The target was a DUF2753 domain-containing protein from an unclassified Pseudoalteromonas.

Target sequence, possibly a single domain: MISSQKQTHPDLLYLEHALSPWQSNIMQGNYAFEQGALLEARDKYLLAKTLADHLLEQFLYAQINNNVIHAIEHCIPALVVASHNLADTYIAMQQPENACKWLCEVHLTLSSLIKHPHYDIQKVSKHHYIKTSSELVSFARRYPSFPELIEQVNFCLSSNTPSNKQLH

Starting minibinder sequence: MARRRRRRLDADEQELLRRIIRSFRELIRNLGSPEARRAVRSFLERFEEAERNGSMDPLEVVRAFFGNPAPPLYYRRR

The two are predicted to dock like this:
Amino acid sequence: MISSQKQTHPDLLYLEHALSPWQSNIMQGNYAFEQGALLEARDKYLLAKTLADHLLEQFLYAQINNNVIHAIEHCIPALVVASHNLADTYIAMQQPENACKWLCEVHLTLSSLIKHPHYDIQKVSKHHYIKTSSELVSFARRYPSFPELIEQVNFCLSSNTPSNKQLH
Amino acid sequence: MARRRRRRLDADEQELLRRIIRSFRELIRNLGSPEARRAVRSFLERFEEAERNGSMDPLEVVRAFFGNPAPPLYYRRR
Repeated sequence: MISSQKQTHPDLLYLEHALSPWQSNIMQGNYAFEQGALLEARDKYLLAKTLADHLLEQFLYAQINNNVIHAIEHCIPALVVASHNLADTYIAMQQPENACKWLCEVHLTLSSLIKHPHYDIQKVSKHHYIKTSSELVSFARRYPSFPELIEQVNFCLSSNTPSNKQLH
Repeated sequence: MARRRRRRLDADEQELLRRIIRSFRELIRNLGSPEARRAVRSFLERFEEAERNGSMDPLEVVRAFFGNPAPPLYYRRR
């Protein structure tokens, strides 16, 4: 049920100086979703996903050091959370085709990263690969009468991009 | 307590920061929402200031972007 709130819990406040841009957009998306403002929730989650995706891409091509690894360890869960919240929004909007697209997209990203040559990147990627797999399975179970969506999920789950062990 | 000095960016950090700036400039050009453009531009300006002044390495910007007090998993809607 949509609730009108005059005050917001500090963790839900949009505070430019206290919260990161990713945190702010995720929290605003969560608030909008609770209020039934699904278009706003979609826009906030999509922006959070896009920021995490852009940063992850740049760090993956950077020269590896402990700081780059630490950044990747933050980017991966941020991308997964935003992608899954975005998919939830599309489900609530009665657009399961779009939800499927974003669930598959983040899963394929993790499918590539679980073969990364660096141990710490591989480890965080495998941890989240389990989550993206589980989310796809749950999605397929939600839509048993949609063979096209089930087929997309099965294709996504069975598709692994081979990782070259000699990456440098 | 001594005041913390900003450290200089090495060549790899400078290149990474330039690539992030380029990526975010491209993103802004493709956004349709004025609110989204303002949010990304505000963030981009922090990267650009860091590049001009060498005042913050790319990892400090990323930490500011994601926050530190809680893992992203606490922000899952469900």

All structures and binding outcomes here were predicted, and none was tested by experiment.

The first mutant changed A to L at position 64, in binder helix 3, where the alanine only grazed target S20 and P21. Predicted affinity rose, and the substitution entered the parent sequence. The leucine remained just as peripheral. Binder V61 gained contact with target F59 while some packing elsewhere was lost, so the contacts offered no clear explanation.

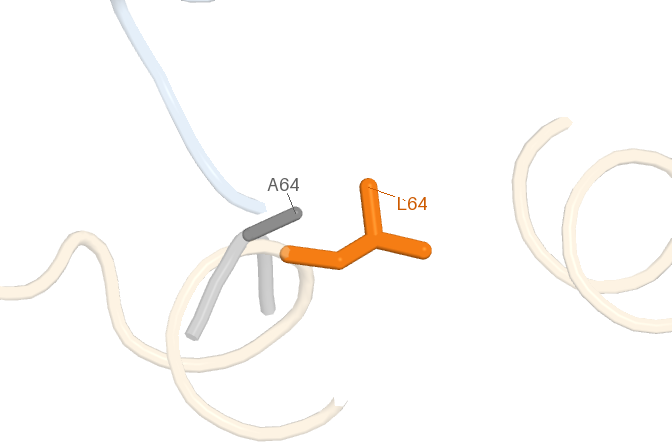
A to L at position 64, with the old side chain gray and the new one orange; target residues, blue in these close-ups, were too distant to draw here. These views use one predicted model apiece and draw its polar contacts as dashes; the discussion ignores those that don't recur across predictions.

The second mutant changed A to P at position 70 and R to F at position 76, both in the binder's C-terminal tail. A70 had no stable contact, whereas R76 touched target H84, hydrogen-bonded to N85 and formed salt bridges with D88 and E135. Computed binding went up, and both substitutions were kept. P70 rested against target H74. F76 lay on target W22, Q23, I26 and M27, with backbone hydrogen bonds to N30 and N85, taking the place originally held by binder Y75. The tail had apparently shifted register. The ring plausibly suited this largely nonpolar patch, though the proline may also have helped by stiffening the tail.

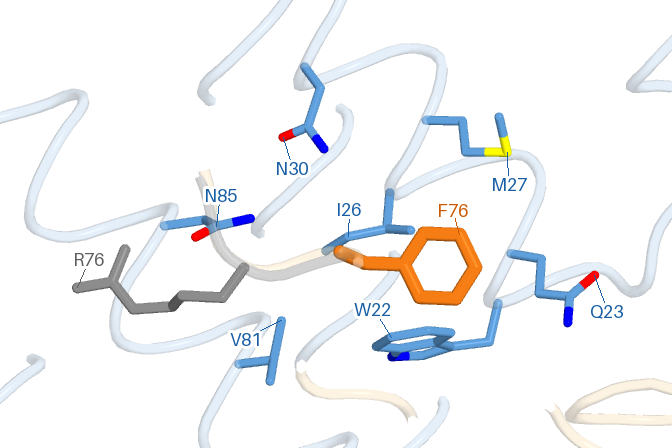
R to F at position 76, with target W22, Q23, I26, M27, N30 and N85.

Next came A to Q at position 39, in helix 2, and P to I at position 58, in helix 3. A39 had no persistent partner, and P58 lay against target F59, N67 and V68. The modelled interaction got stronger, and the pair was carried forward. Q39 hydrogen-bonded to target N25, I58 kept the proline's partners, and binder I20 regained contact with target F59. Either the added polar bond or a better-packed helix could have been responsible.

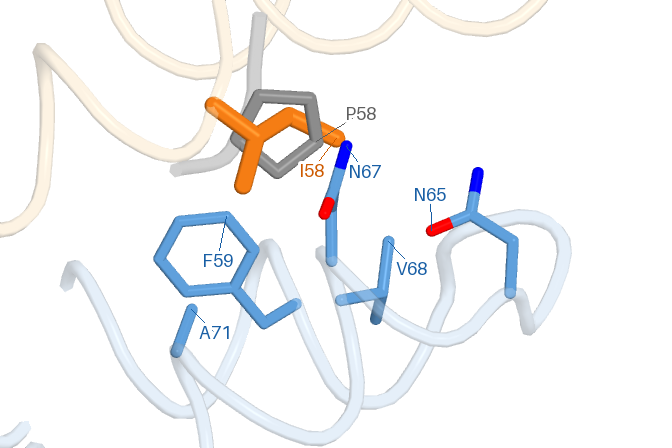
P to I at position 58, beside target F59, N67 and V68.

Mutant 4 combined R to E at position 38, a helix 2 site with no regular target contact, with F to R at position 65 in helix 3. F65 had touched target P21, L51 and L55, and its backbone hydrogen-bonded to S20. Predicted affinity fell sharply, and the parent sequence was retained. The binder could not be placed reliably on the target. A charge among those nonpolar residues was a plausible cause, but the charge reversal at position 38 could not be excluded.

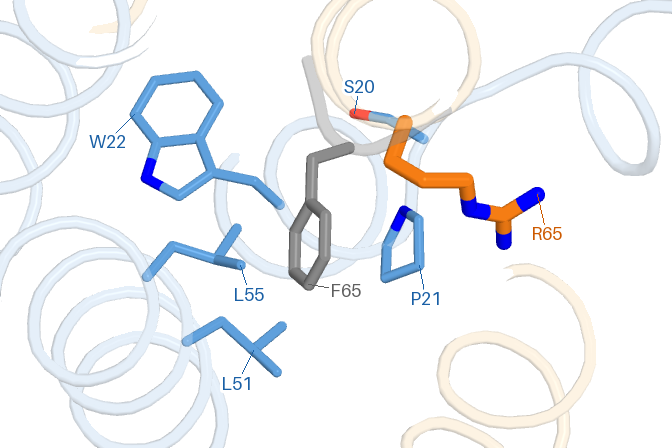
F to R at position 65, with target S20, P21, W22, L51 and L55.

Mutant 5 carried V to A at position 40 and F to V at position 66. V40, in helix 2, had touched target L47, and F66, in helix 3, had nestled among target W22, L55, H74, C75 and A78. This mutant was expected to be a much weaker binder and was discarded. A40 lost its contact, and V66 reached only W22. Both smaller side chains probably left hydrophobic surface unfilled.

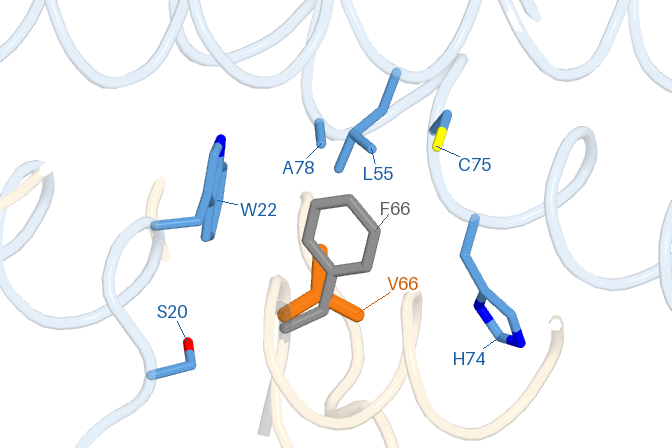
F to V at position 66, amid target W22, L55, H74, C75 and A78.

In mutant 6, E to P at position 13 accompanied Y to V at position 74. E13, in helix 1, had only brushed target N65 and N67. Y74, in the tail, had covered target P77, V80, V81, H128 and K131 and hydrogen-bonded to H128. Computed binding dropped steeply, so neither was kept. Neither new residue held a stable contact. Valine was probably too short to replace the tyrosine, and proline may also have disturbed helix 1.

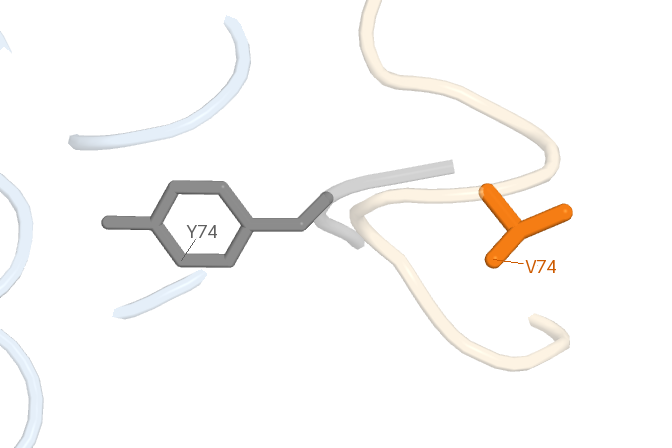
Y to V at position 74, with the old binder overlaid on the new pose and no target residue near enough to draw.

Mutant 7 paired L to Y at position 27 with Y to R at position 74. L27, in helix 1, had lain against target T50 and H54, and Y74 had occupied the patch around target V80 and H128. The modelled interaction became far weaker, and the parent sequence stood. Y27 kept the leucine's partners and added target L47, but R74 found none, and neighboring binder L73 lost target H74 and A78. Arginine's length apparently could not stand in for an aromatic ring.

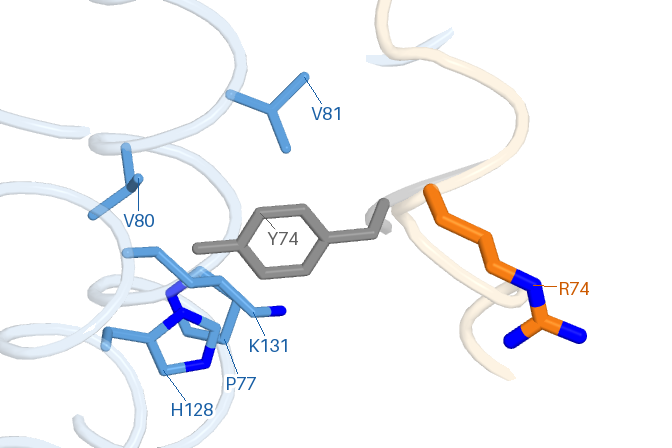
Y to R at position 74, with target P77, V80, V81, H128 and K131.

Mutant 8 combined L to A at position 64, on the fringe of target S20 and P21, with Y to I at position 74, removing the ring that lay on target P77, V80 and V81. A large fall in predicted affinity ruled it out. A64 stayed peripheral, I74 made no lasting contact, and binder L73 again lost target H74 and A78. Undoing the earlier substitution at position 64 may have contributed, but the repeated pattern suggested that position 74 needed more than a hydrophobic side chain.

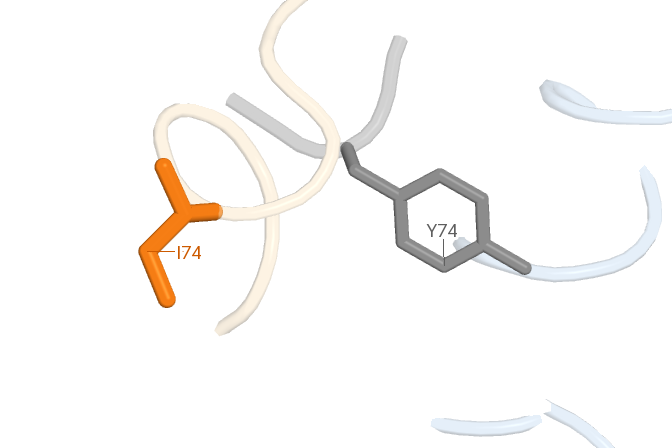
Y to I at position 74, with the old binder superimposed on the new pose and no target residue within drawing range.

Two helix 2 substitutions followed, Q to L at position 39 and F to R at position 43. Q39 had hydrogen-bonded to target N25, and F43 had rested on target P21. Computed binding went down substantially, and both were dropped. The new side chains each touched P21, but the N25 bond was gone, and binder Y74 slipped off target P77 and V80. The lost bond, a charge against the nonpolar proline, or both may have unsettled the interface.

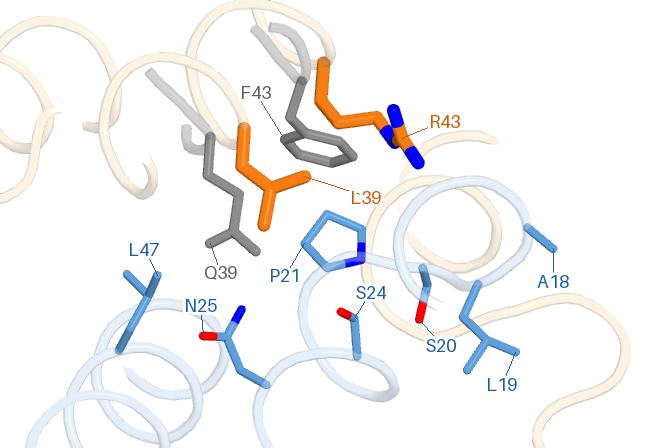
Q to L at position 39 and F to R at position 43, near target P21, S24, N25 and L47.

Mutant 10 changed only L to S at position 16, where the helix 1 leucine had lain against target Q58, F59 and A62. It was expected to be a weaker binder and was not kept. The serine merely grazed A62, suggesting that this site needed nonpolar bulk to cover F59.

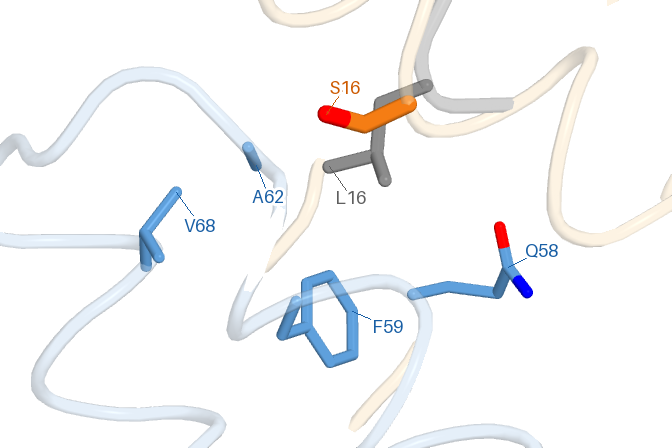
L to S at position 16, facing target Q58, F59 and A62.

Mutant 11 changed R to L at position 78, the binder's C terminus. The arginine had touched target F33 and made a backbone hydrogen bond to N85. Predicted affinity was essentially unchanged, and the parent sequence remained. L78 kept those interactions and also lay against target N30, Y45 and N85. The extra packing brought no evident benefit, perhaps because a chain end is mobile.

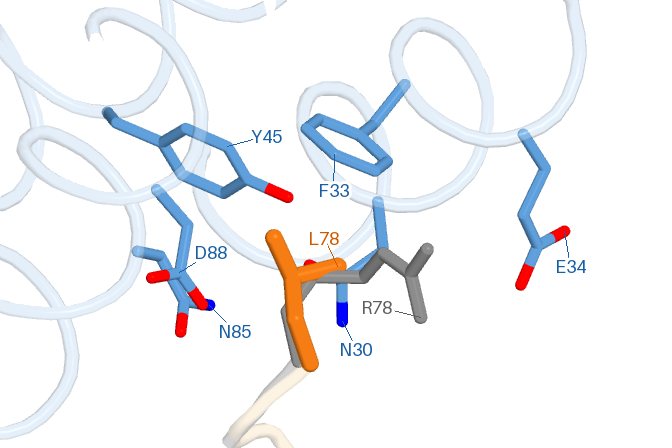
R to L at position 78, with target N30, F33, Y45 and N85.

Mutant 12 introduced A to Q at position 36, in helix 2, and Y to A at position 75, in the tail. A36 had scarcely reached target L47, and Y75 by then had no stable contact. Computed binding went up, and this became the parent sequence. Q36 lay along target L47 and hydrogen-bonded to the backbone of D43, while A75 stayed unengaged. Glutamine's reach and amide tip offered the likelier explanation, although the substitutions were not tested separately.

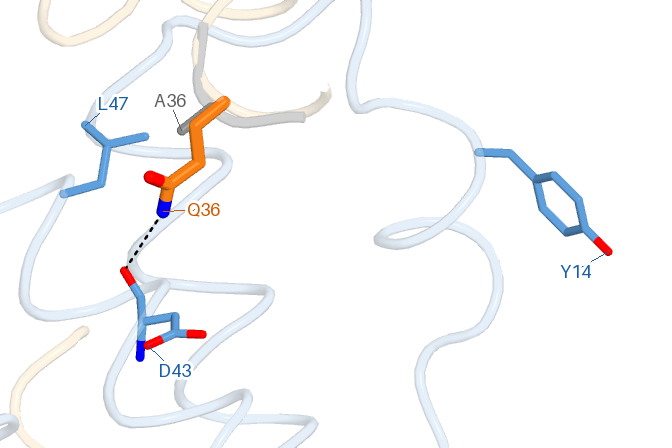
A to Q at position 36, with target Y14, D43 and L47.

Mutant 13 carried E to D at position 45, a helix 2 site without a steady target partner, and F to A at position 65. F65 had touched target P21 and L55 and hydrogen-bonded to S20 through its backbone. The modelled interaction stayed about as strong, and the mutant was not adopted. D45 remained unengaged. A65 lost the ring's packing but kept the S20 bond and added one between its backbone and that of target W22, which may have compensated.

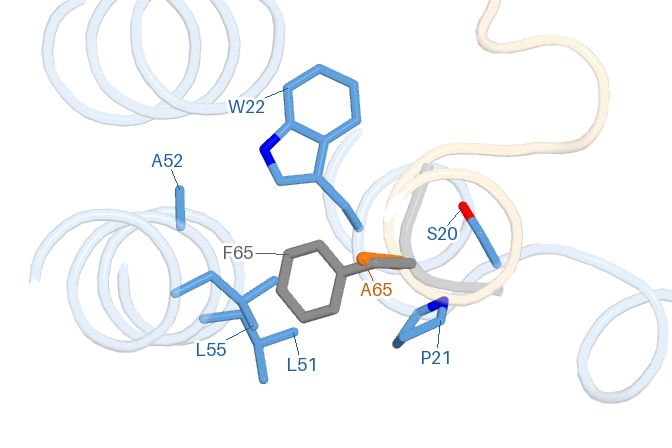
F to A at position 65, with target S20, P21, W22 and L55.

Mutant 14 changed I to M at position 58 and F to L at position 65. I58 had contacted target F59, N67 and V68, and F65 had contacted target S20, P21 and L55. Predicted affinity fell a long way, leaving the parent sequence in place. M58 lost target V68, L65 lost P21, and binder F66 came away from target L55. Since alanine had been tolerated at position 65, reduced size alone was an unlikely cause. Leucine's branched shape or the methionine may have seated helix 3 poorly.

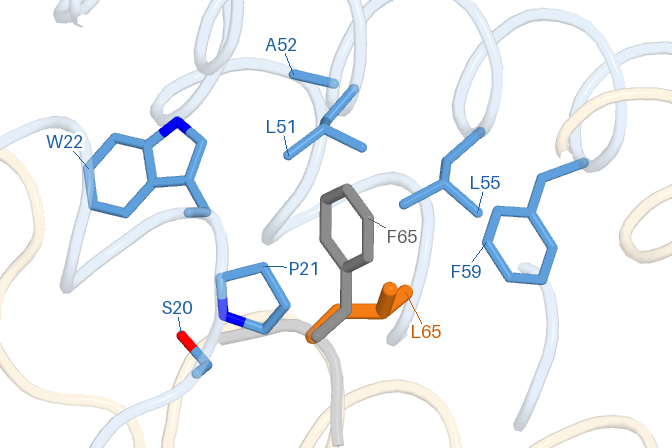
F to L at position 65, near target S20, P21, L55 and F59.

In mutant 15, V to L at position 62 came with P to E at position 69. V62, in helix 3, had touched target A71 and H74, while P69, just beyond that helix, had no consistent contact. The modelled interaction weakened, and neither was retained. L62 traded target H74 for H70, binder F66 lost target L55, and E69 found no partner. The larger leucine may have nudged the helix, or removing the proline may have loosened the tail.

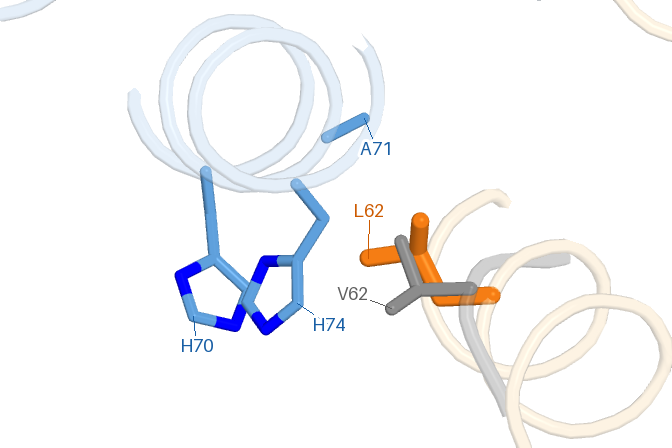
V to L at position 62, against target H70, A71 and H74.

Mutant 16 joined F to A at position 65, removing the ring from target P21 and L55, with P to E at position 69, a site with no stable partner. Computed binding went down, and the parent sequence was kept. A65 again made backbone hydrogen bonds to target S20 and W22, and E69 stayed unengaged. Because A65 had been tolerated in mutant 13, suspicion fell on the loss of P69, which may have shaped the tail.

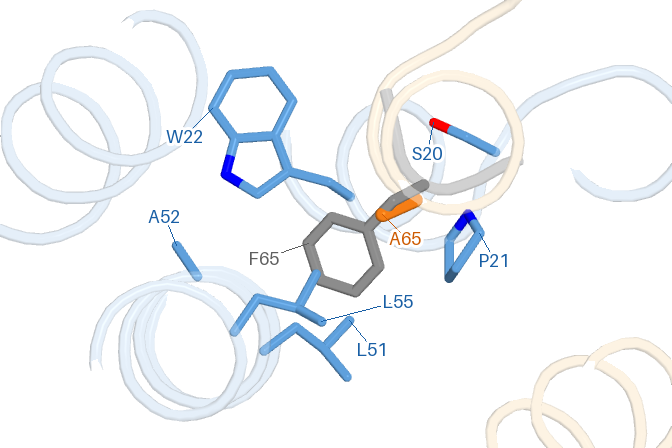
F to A at position 65, alongside target S20, P21, W22 and L51.

Mutant 17 changed L to V at position 64 and F to A at position 76. L64 had only skimmed target S20 and P21. F76 had covered target W22, Q23, I26 and M27, with backbone hydrogen bonds to N30 and N85. The mutant was expected to be a far weaker binder and was set aside. V64 stayed peripheral, whereas A76 lost even the backbone bonds. The ring had probably anchored this stretch of the tail, although an effect of the valine remained possible.

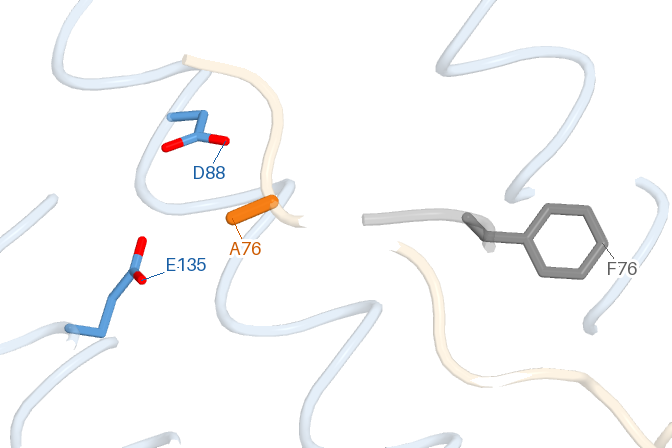
F to A at position 76, with the old binder overlaid on the new pose and target D88 and E135 drawn.

The best design overall was mutant 12, with a confidently modelled interface and much higher predicted affinity than the start. It carried Q36, Q39, I58, L64, P70, A75 and F76.

Its sequence was: MARRRRRRLDADEQELLRRIIRSFRELIRNLGSPEQRRQVRSFLERFEEAERNGSMDILEVVRLFFGNPPPPLYAFRR

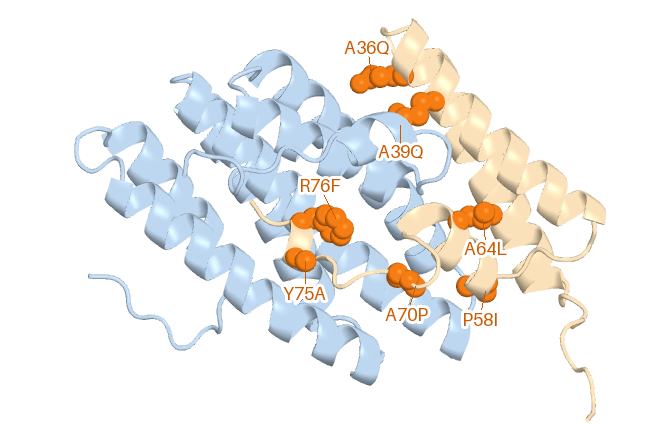
The whole final complex, with the target pale blue, the binder pale orange and side chains that differed from the start as orange spheres.

The predictions favored a nonpolar helical face and a tail anchored by aromatic rings, though most evidence came from paired substitutions. Binder L16, I20, F24 and I58 covered the target surface formed by L51, L55, F59 and V68, and binder F66 filled the site between target W22 and A78. In the tail, the favored residues were tyrosine at position 74, against target V80, V81 and H128, and phenylalanine at position 76, against target W22, I26 and M27. Glutamines at binder positions 36 and 39 supplied hydrogen bonds to target D43 and N25, while binder R77 formed salt bridges with target D88 and E135. Binder position 78 tolerated leucine, and positions 65 and 75 could accept alanine. The predictions argued against serine at binder position 16 and, less directly, against shrinking V40, F66 or F76, replacing Y74 with a nonaromatic residue, placing arginine at 43 or 65, combining M58 with L65, or exchanging P69 for glutamate.